Antibody mutations at the surface of YhjQ

The starting design is an antibody Fv that sits across helices and a connecting loop of the bacterial cysteine-rich protein YhjQ.

Target: MKSMSCIEACQKCAVACQHCLYQMAGMKSSNDCPKCCIECVDLCEQCVRAMVRESRFASRICGLCADACDWCADQCGQHDHEHCQKCAAACRACAKECRQMATAA

Starting design: VH: QVQLVQSGAEVKKPGASVKVSCKASGYTFTSFSIHWVRQAPGQGLEWMGWIDPDDGGTNYAQKVQGRVTMTADTSTSTAYMDLRSLRSDDTAVYYCARLNVIYRQSVWGQGTTVTVSS VL: DIVMTQTPLSLSVTPGQPASISCKSSQSLEEFPGIILFYWYLQKPGQPPQLLIYEVSNRASGVPDRFSGSGSGTDFTLKISRVEAEDVGIYYCMQSHDDLYTFGQGTKVEIK

This is the structural model for those sequences.
């Protein structure tokens, strides 16, 4: 099931971004990593709901989620801390899956 | 044109110290950690630790804990690795590296040969 | 404390033939949140190492598609579908969980 792999990627991404956000709360950040994590959590969770509902808007929500995940991968990937690297990796995988969902005919 | 350029080869006696420099260019130095990785002759890669130039944070491999100090000078975009109480088994090529995969590549210095012999 | 064990340690391959390198970690790399920070590096003769594969299966910039990575848990594999002369060197796996970076022992790939 194509949507199942995207659902799993979004779930892992939301978890990784939330964890990263919490870990950064006690740290100094030099870029947008906290902000993009906030946006990514919300959009990934909405993607999961939209896909499970078979929403008429799922494709467009996934497209927006992919854009947010690309931003987050770029910002969080700039830091070597494990929570940042895991967040970036999760966002890369999620963006790939969501983009496939957004462009499916 | 991201580059890491290291200081030249060193010959040291047991018990001495060595300080290797790594000058970064072509990117924002404080954005990425610098890792140090060494390779003894005919041997594999051994990670030694990293330095975060933004806040001075470090993490060292257990094998060199207590003998190594990694620092960064943001005004010159230069990272340093100071290894003390040298032993003959510290003879190696020492690399500095930006291991972050954000641009789908890693950046390595040319390597600095440190020879420890009496 | 994670140990990365590569097999084989040496490979001699006829040009155009496939090659496969295994890397096994001493513990699962699929800890929270299920993201695996696992990499392959290639050190060509006389050069520093260079990134080949990141996050298990993603090719680094400029890496040909004859290289593929796979794996999960403790078992990871690098495959070269058709070995070329430029692929000669020492291949290292690496993991970066818990802010600790551990390389495998290396696999030397040579052309027969």
């Amino acid at each position: 099931m194509k949507s199942m792999s995207c659902i799993e990627a979004c779930q892992k991404c939301a978890v990784a971004c939330q964890h990263c956000l919490y870990q950064m709360a006690g740290m100094k950040s030099s870029n947008d990593c906290p902000k993009c994590c906030i946006e990514c959590v919300d959009l990934c969770e909405q993607c999961v709901r939209a896909m499970v509902r078979e929403s008429r808007f799922a494709s467009r929500i996934c497209g927006l989620c992919a854009d947010a995940c690309d931003w987050c991968a770029d910002q969080c990937g700039q830091h070597d801390h494990e929570h940042c690297q895991k967040c970036a990796a999760a966002c890369r995988a999620c963006a790939k899956e969501c983009r496939q969902m957004a462009t499916a005919a | 044109q991201v580059q890491l350029v290291q200081s030249g080869a060193e010959v040291k006696k047991p018990g001495a110290s060595v300080k290797v420099s790594c000058k970064a260019s072509g990117y924002t130095f404080t954005s990425f950690s610098i890792h140090w990785v060494r390779q003894a002759p005919g041997q594999g890669l051994e990670w030694m630790g990293w330095i975060d130039p933004d806040d001075g944070g470090t993490n060292y491999a257990q094998k060199v804990q207590g003998r190594v100090t990694m620092t960064a000078d943001t005004s010159t975009s230069t990272a340093y690795m100071d290894l003390r109480s040298l032993r003959s088994d510290d003879t190696a090529v020492y690399y500095c590296a930006r291991l972050n995969v954000i641009y789908r590549q890693s950046v390595w210095g040319q390597g600095t040969t440190v020879t420890v012999s009496s | 404390d994670i140990v990365m064990t590569q097999t084989p340690l040496s490979l001699s391959v006829t040009p155009g033939q496939p090659a496969s390198i295994s890397c096994k970690s001493s513990q699962s790399l699929e800890e929270f949140p299920g993201i695996i920070l696992f990499y392959w590096y290639l050190q060509k003769p006389g050069q520093p190492p260079q990134l080949l594969i990141y996050e298990v299966s993603n090719r680094a910039s400029g890496v040909p598609d004859r290289f593929s990575g796979s794996g999960s848990g403790t078992d990871f594999t690098l495959k070269i579908s058709r070995v070329e002369a430029e692929d000669v060197g020492i291949y290292y796996c690496m993991q970066s969980h818990d802010d600790l970076y551990t390389f495998g022992q290396g696999t030397k790939v040579e052309i027969k």

All structures and changes in binding here come from computation, not experiment. H: and L: mark the heavy and light chains, each numbered sequentially, and residues without a prefix belong to the target.

The heavy chain rests against D74, G77, Q78 and D80. The first light-chain loop covers K12, V15, A16, H19 and K86, the third hydrogen-bonds to E82, and L:E55 forms a salt bridge with R92.

Problem: What do H:I102->R, L:L37->Q and L:Y39->S do to the starting design?

Solution: They are predicted to impair binding severely, leaving no reliable pose. H:I102 lies against D74 and G77, and L:L37 against Q85 and K86, while L:Y39 has no lasting contact. Polar replacements may spoil that packing. The start remains the working design.

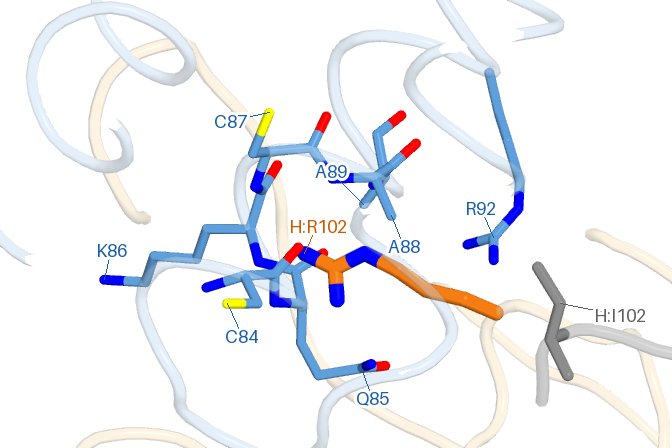
H:I102->R is overlaid on the earlier pose near Q85, A89 and R92, with the old side chain gray, the new one orange and target residues blue. These views use one predicted model apiece and draw its polar contacts as dashes; the text counts only contacts that most of the models share.

Problem: How do H:S33->R, L:F32->Y and L:Y101->R fare?

Solution: The set is computed to be unfavorable and is dropped. Both arginines form salt bridges with D80, but L:Y32 keeps only V15, losing the phenylalanine's contact with H19 and backbone hydrogen bond to K86. H:N100 also releases D80. These losses may outweigh the new charge pairs.

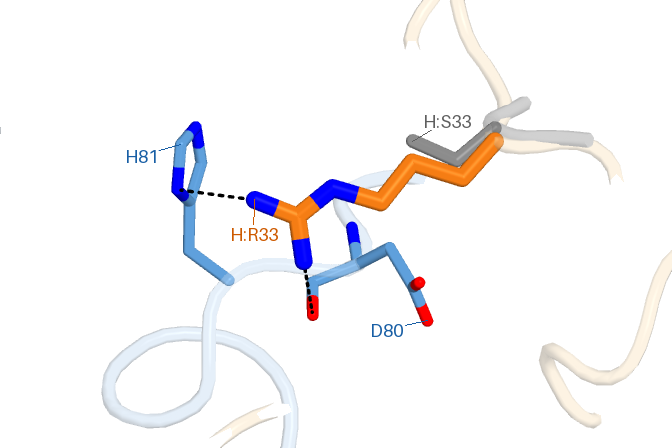
H:S33->R is shown beside D80 and H81.

Problem: What follows from L:L37->H with L:Y39->F?

Solution: The pair is computed to be strongly unfavorable and is discarded, with no dependable placement on the target. Of the original residues, only the leucine makes steady contact, so a rigid, polar histidine may fit poorly against Q85 and K86. An effect of removing the tyrosine hydroxyl cannot be excluded.

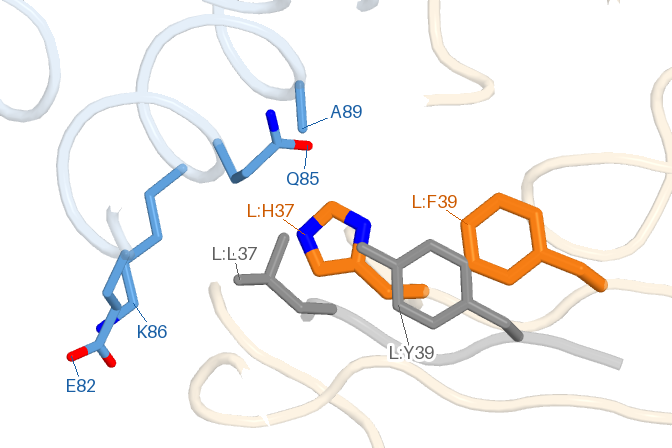
L:L37->H and L:Y39->F appear with E82, Q85, K86 and A89.

Problem: What happens with H:F32->Y, H:S33->Y and H:I102->V?

Solution: Together they are predicted to improve binding, and they enter the working design. Where serine meets only D80, H:Y33 spreads over H79, D80 and H81 and hydrogen-bonds to H81. H:Y32 retains Q78, which H:V102 also reaches. H:H35 gains a hydrogen bond to D80 and H:W50 meets H81, although H:N100 loses its bonds to G77 and D80. Fuller coverage of the target loop plausibly explains the joint gain.

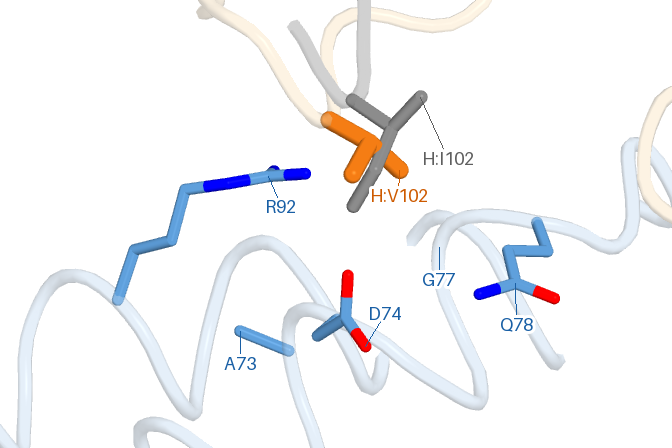
H:I102->V is shown among D74, G77 and Q78.

Problem: Does L:G34->D make a difference?

Solution: Predicted binding is essentially unchanged, so glycine stays. Aspartate could pair with K12, but here it only grazes that lysine, as glycine does. New links from H:N100 to D80 and L:E31 to K86 bring no clear benefit.

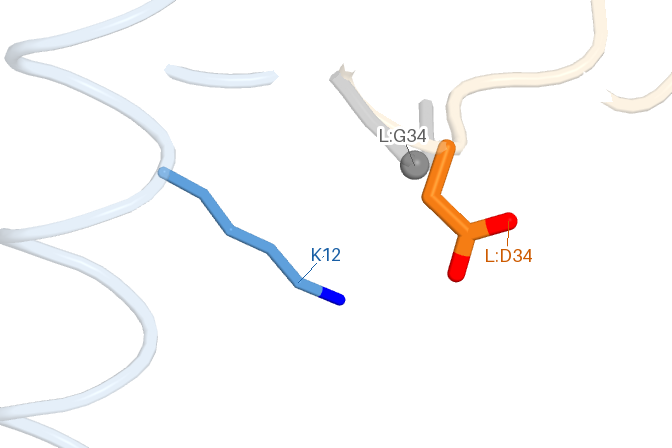
L:G34->D appears beside K12.

Problem: What comes of H:Y33->Q and H:D54->L?

Solution: These mutations are predicted to impair binding and are set aside. Glutamine holds D80 but gives up H79 and H81, and leucine loses the aspartate's hydrogen bond to S30. H:H35 and H:W50 also lose contacts, while H:N100 regains its bonds. This partial return to the starting arrangement suggests that the tyrosine ring helps seat the target loop.

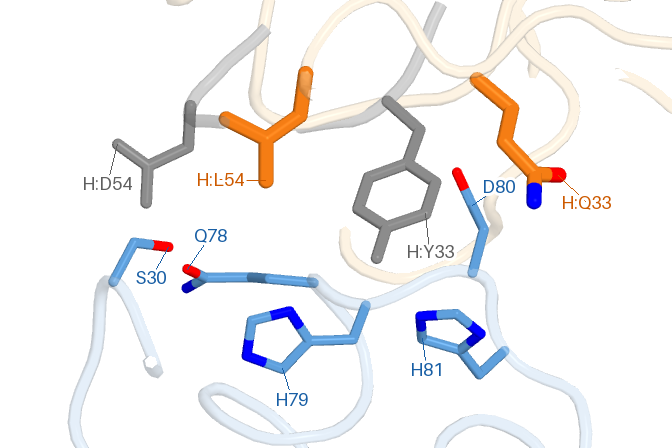
H:Y33->Q and H:D54->L are drawn with S30, H79, D80 and H81.

Problem: How does the design respond to L:P33->E?

Solution: The mutation is computed to be about neutral and is not kept. Proline nestles against V15, A16 and K86, whereas glutamate merely brushes K12 and K86. Neighboring L:F32 and L:I35 lose contacts too. The contacts do not explain why this costs so little.

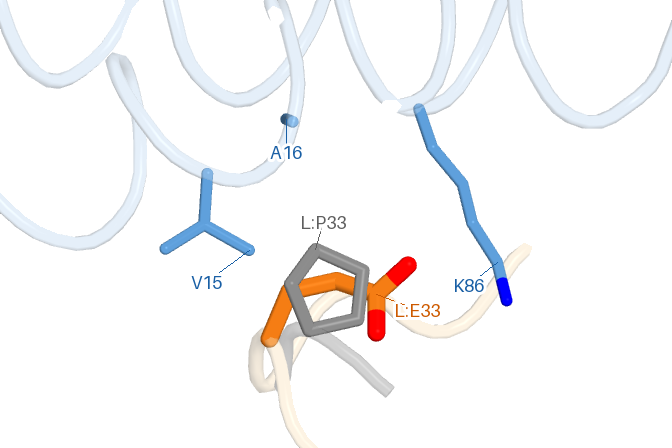
L:P33->E is shown with V15, A16 and K86.

Problem: What is the effect of H:S31->D, H:H35->A and L:I35->M?

Solution: This round is computed to be highly unfavorable, yields no credible complex and is rejected. Alanine cannot reproduce the histidine's hydrogen bond to D80, and flexible methionine may cover K86 and A90 less well than isoleucine. H:S31 only skims Q78, but the individual effects cannot be separated.

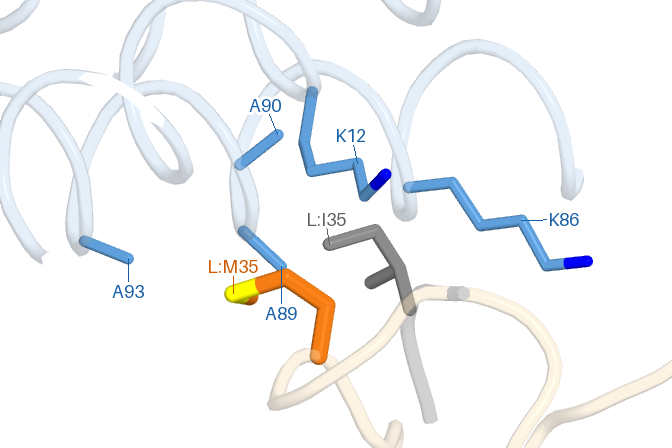
L:I35->M appears among K12, K86, A89 and A90.

Problem: Where do H:N100->S and L:Y101->R lead?

Solution: The pair is computed to be favorable and joins the working design. The shorter serine hydrogen-bonds to the backbone of G77, which asparagine only brushes. Arginine loses the tyrosine's bond to the D80 backbone, but H:W50 now meets D80 and L:D99 hydrogen-bonds to H81. A closer fit around the loop may be responsible, though neither mutation can be credited alone.

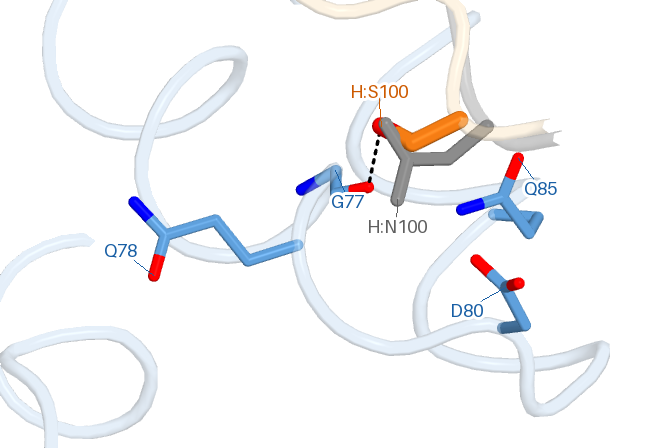
H:N100->S is drawn with G77, Q78, D80 and Q85.

Problem: What about H:S31->T, H:V101->W and L:D99->I?

Solution: They are predicted to impair binding greatly and are dropped, with no trustworthy pose to inspect. Isoleucine removes the polar side chain of L:D99, a hydrogen-bond partner of H81 and the E82 backbone. H:S31 and H:V101 make only glancing contacts, but bulky tryptophan could crowd the interface.

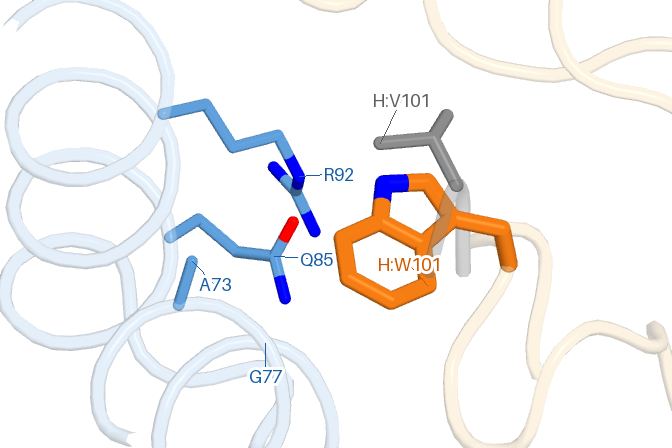
H:V101->W is shown with A73, G77, Q85 and R92.

Problem: How do H:Y32->D, H:S100->R and L:D99->N compare with the working design?

Solution: The combination is computed to be very unfavorable and is abandoned, as the antibody finds no convincing position. Possible causes are removal of the ring against Q78, a long arginine where serine meets G77, and loss of the negative charge beside H81.

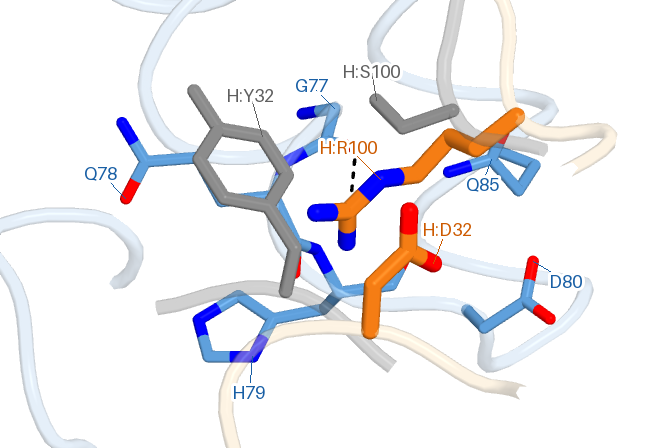
H:S100->R and H:Y32->D appear near G77, Q78 and D80.

Problem: What results from L:H97->R with L:D99->H?

Solution: Binding is predicted to be sharply impaired, and neither mutation is kept. L:H97 lightly touches E82 and K86, while L:D99 bonds to H81 and E82. The variant's pose is uncertain, but larger side chains may disrupt this polar patch.

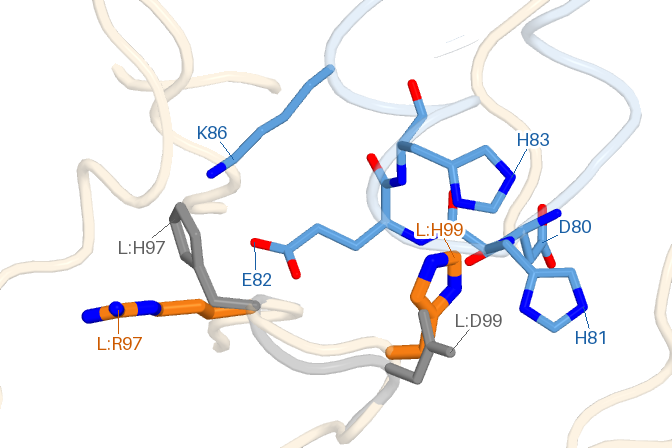
L:D99->H and L:H97->R are overlaid on the earlier pose near H81, E82 and K86.

Problem: What does L:G34->D do in the current working design?

Solution: This time it is predicted to improve binding and is adopted. Where glycine hardly reaches K12, aspartate now lies against it and forms a salt bridge. L:L37 also gains contact with E82, and L:D99 settles against H81. The intervening H:N100->S and L:Y101->R may have shifted the fit enough for the charges to pair.

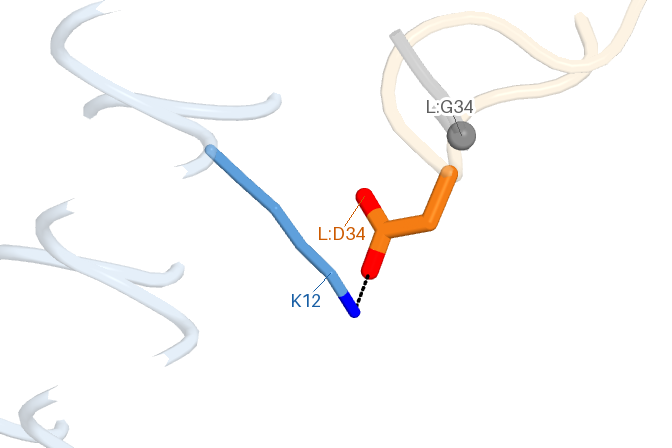
L:G34->D is drawn next to K12.

Problem: Do H:S31->K and L:E30->Y alter the picture?

Solution: Computed binding stays about level, and the working design stands. Lysine makes fuller contact with Q78. Tyrosine removes a negative charge near E82 while preserving the backbone hydrogen bond to K86. The contacts leave the lack of gain unexplained.

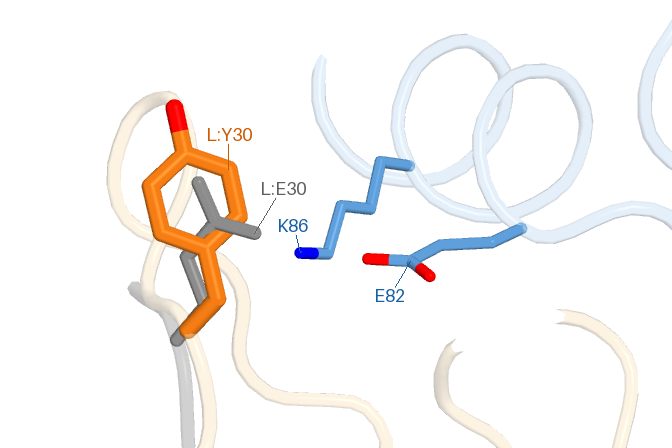
L:E30->Y appears with E82 and K86.

Problem: How do H:D54->G, L:E31->D and L:H97->E turn out?

Solution: Little change in binding is predicted, so they are not carried forward. Glycine loses the hydrogen bond to S30, L:D31 remains marginal at K86, and L:E97 trades packing against E82 for a like-charge encounter. A new salt bridge from L:E30 and backbone hydrogen bond from L:I35, both to K86, may compensate.

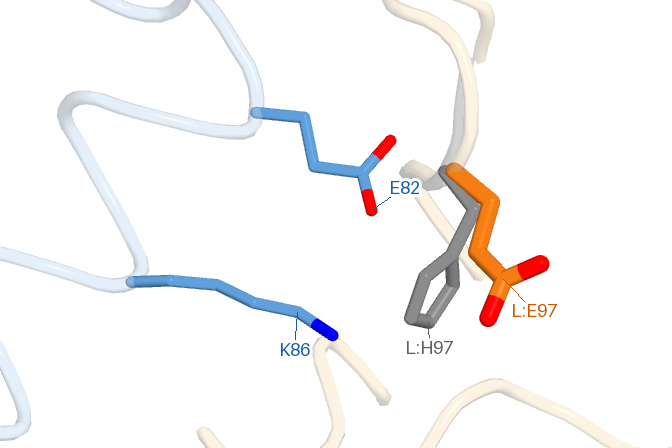
L:H97->E is shown beside E82 and K86.

Problem: What do L:F32->Q and L:I35->W bring?

Solution: They are computed to be markedly unfavorable and are rejected. Tryptophan extends the isoleucine's reach from K86 and A89 to A90 and A93, but glutamine leaves V15 and H19 and scarcely meets K86. The added bulk apparently cannot replace the phenylalanine's packing, and may itself strain the loop.

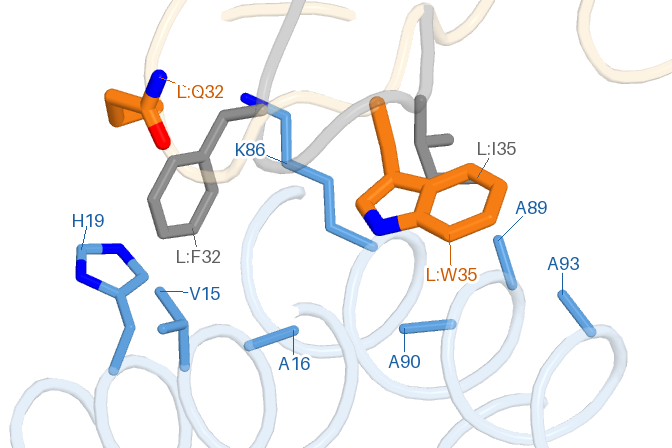
L:I35->W and L:F32->Q are drawn with V15, H19, K86, A90 and A93.

The best design overall carries H:F32->Y, H:S33->Y, H:N100->S, H:I102->V, L:G34->D and L:Y101->R. It is predicted to bind far better than the start, with a confidently modelled interface.

Final design: VH: QVQLVQSGAEVKKPGASVKVSCKASGYTFTSYYIHWVRQAPGQGLEWMGWIDPDDGGTNYAQKVQGRVTMTADTSTSTAYMDLRSLRSDDTAVYYCARLSVVYRQSVWGQGTTVTVSS VL: DIVMTQTPLSLSVTPGQPASISCKSSQSLEEFPDIILFYWYLQKPGQPPQLLIYEVSNRASGVPDRFSGSGSGTDFTLKISRVEAEDVGIYYCMQSHDDLRTFGQGTKVEIK

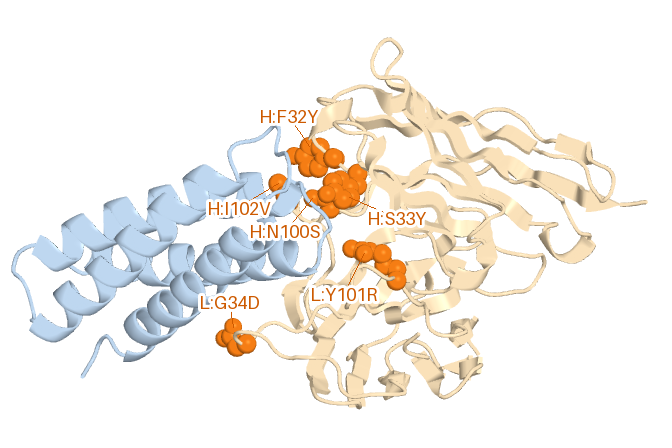
The final complex shows the target in pale blue and the antibody in pale orange, with mutated side chains as orange spheres.

Around the target's H79, D80 and H81 loop, the predictions favor rings and hydrogen bonds, supplied by H:Y33, H:H35 and H:W50, with L:D99 engaging H81 and L:R101 reaching the D80 backbone. Nearby they favor an aromatic H:Y32 against Q78 and compact H:S100 and H:V102 against G77. Along the helices, they favor nonpolar L:F32, L:I35 and L:L37 around K86, flanked by acidic L:D34 and L:E55 paired with K12 and R92.

They weigh against polar replacements for L:F32 or L:L37, bulky residues from H:S100 to H:V102, and giving up H:H35 or L:D99, although all these warnings come from combined mutations. New salt bridges do not assure a predicted gain: the aspartate facing K12 is favorable only in a design where it makes close contact.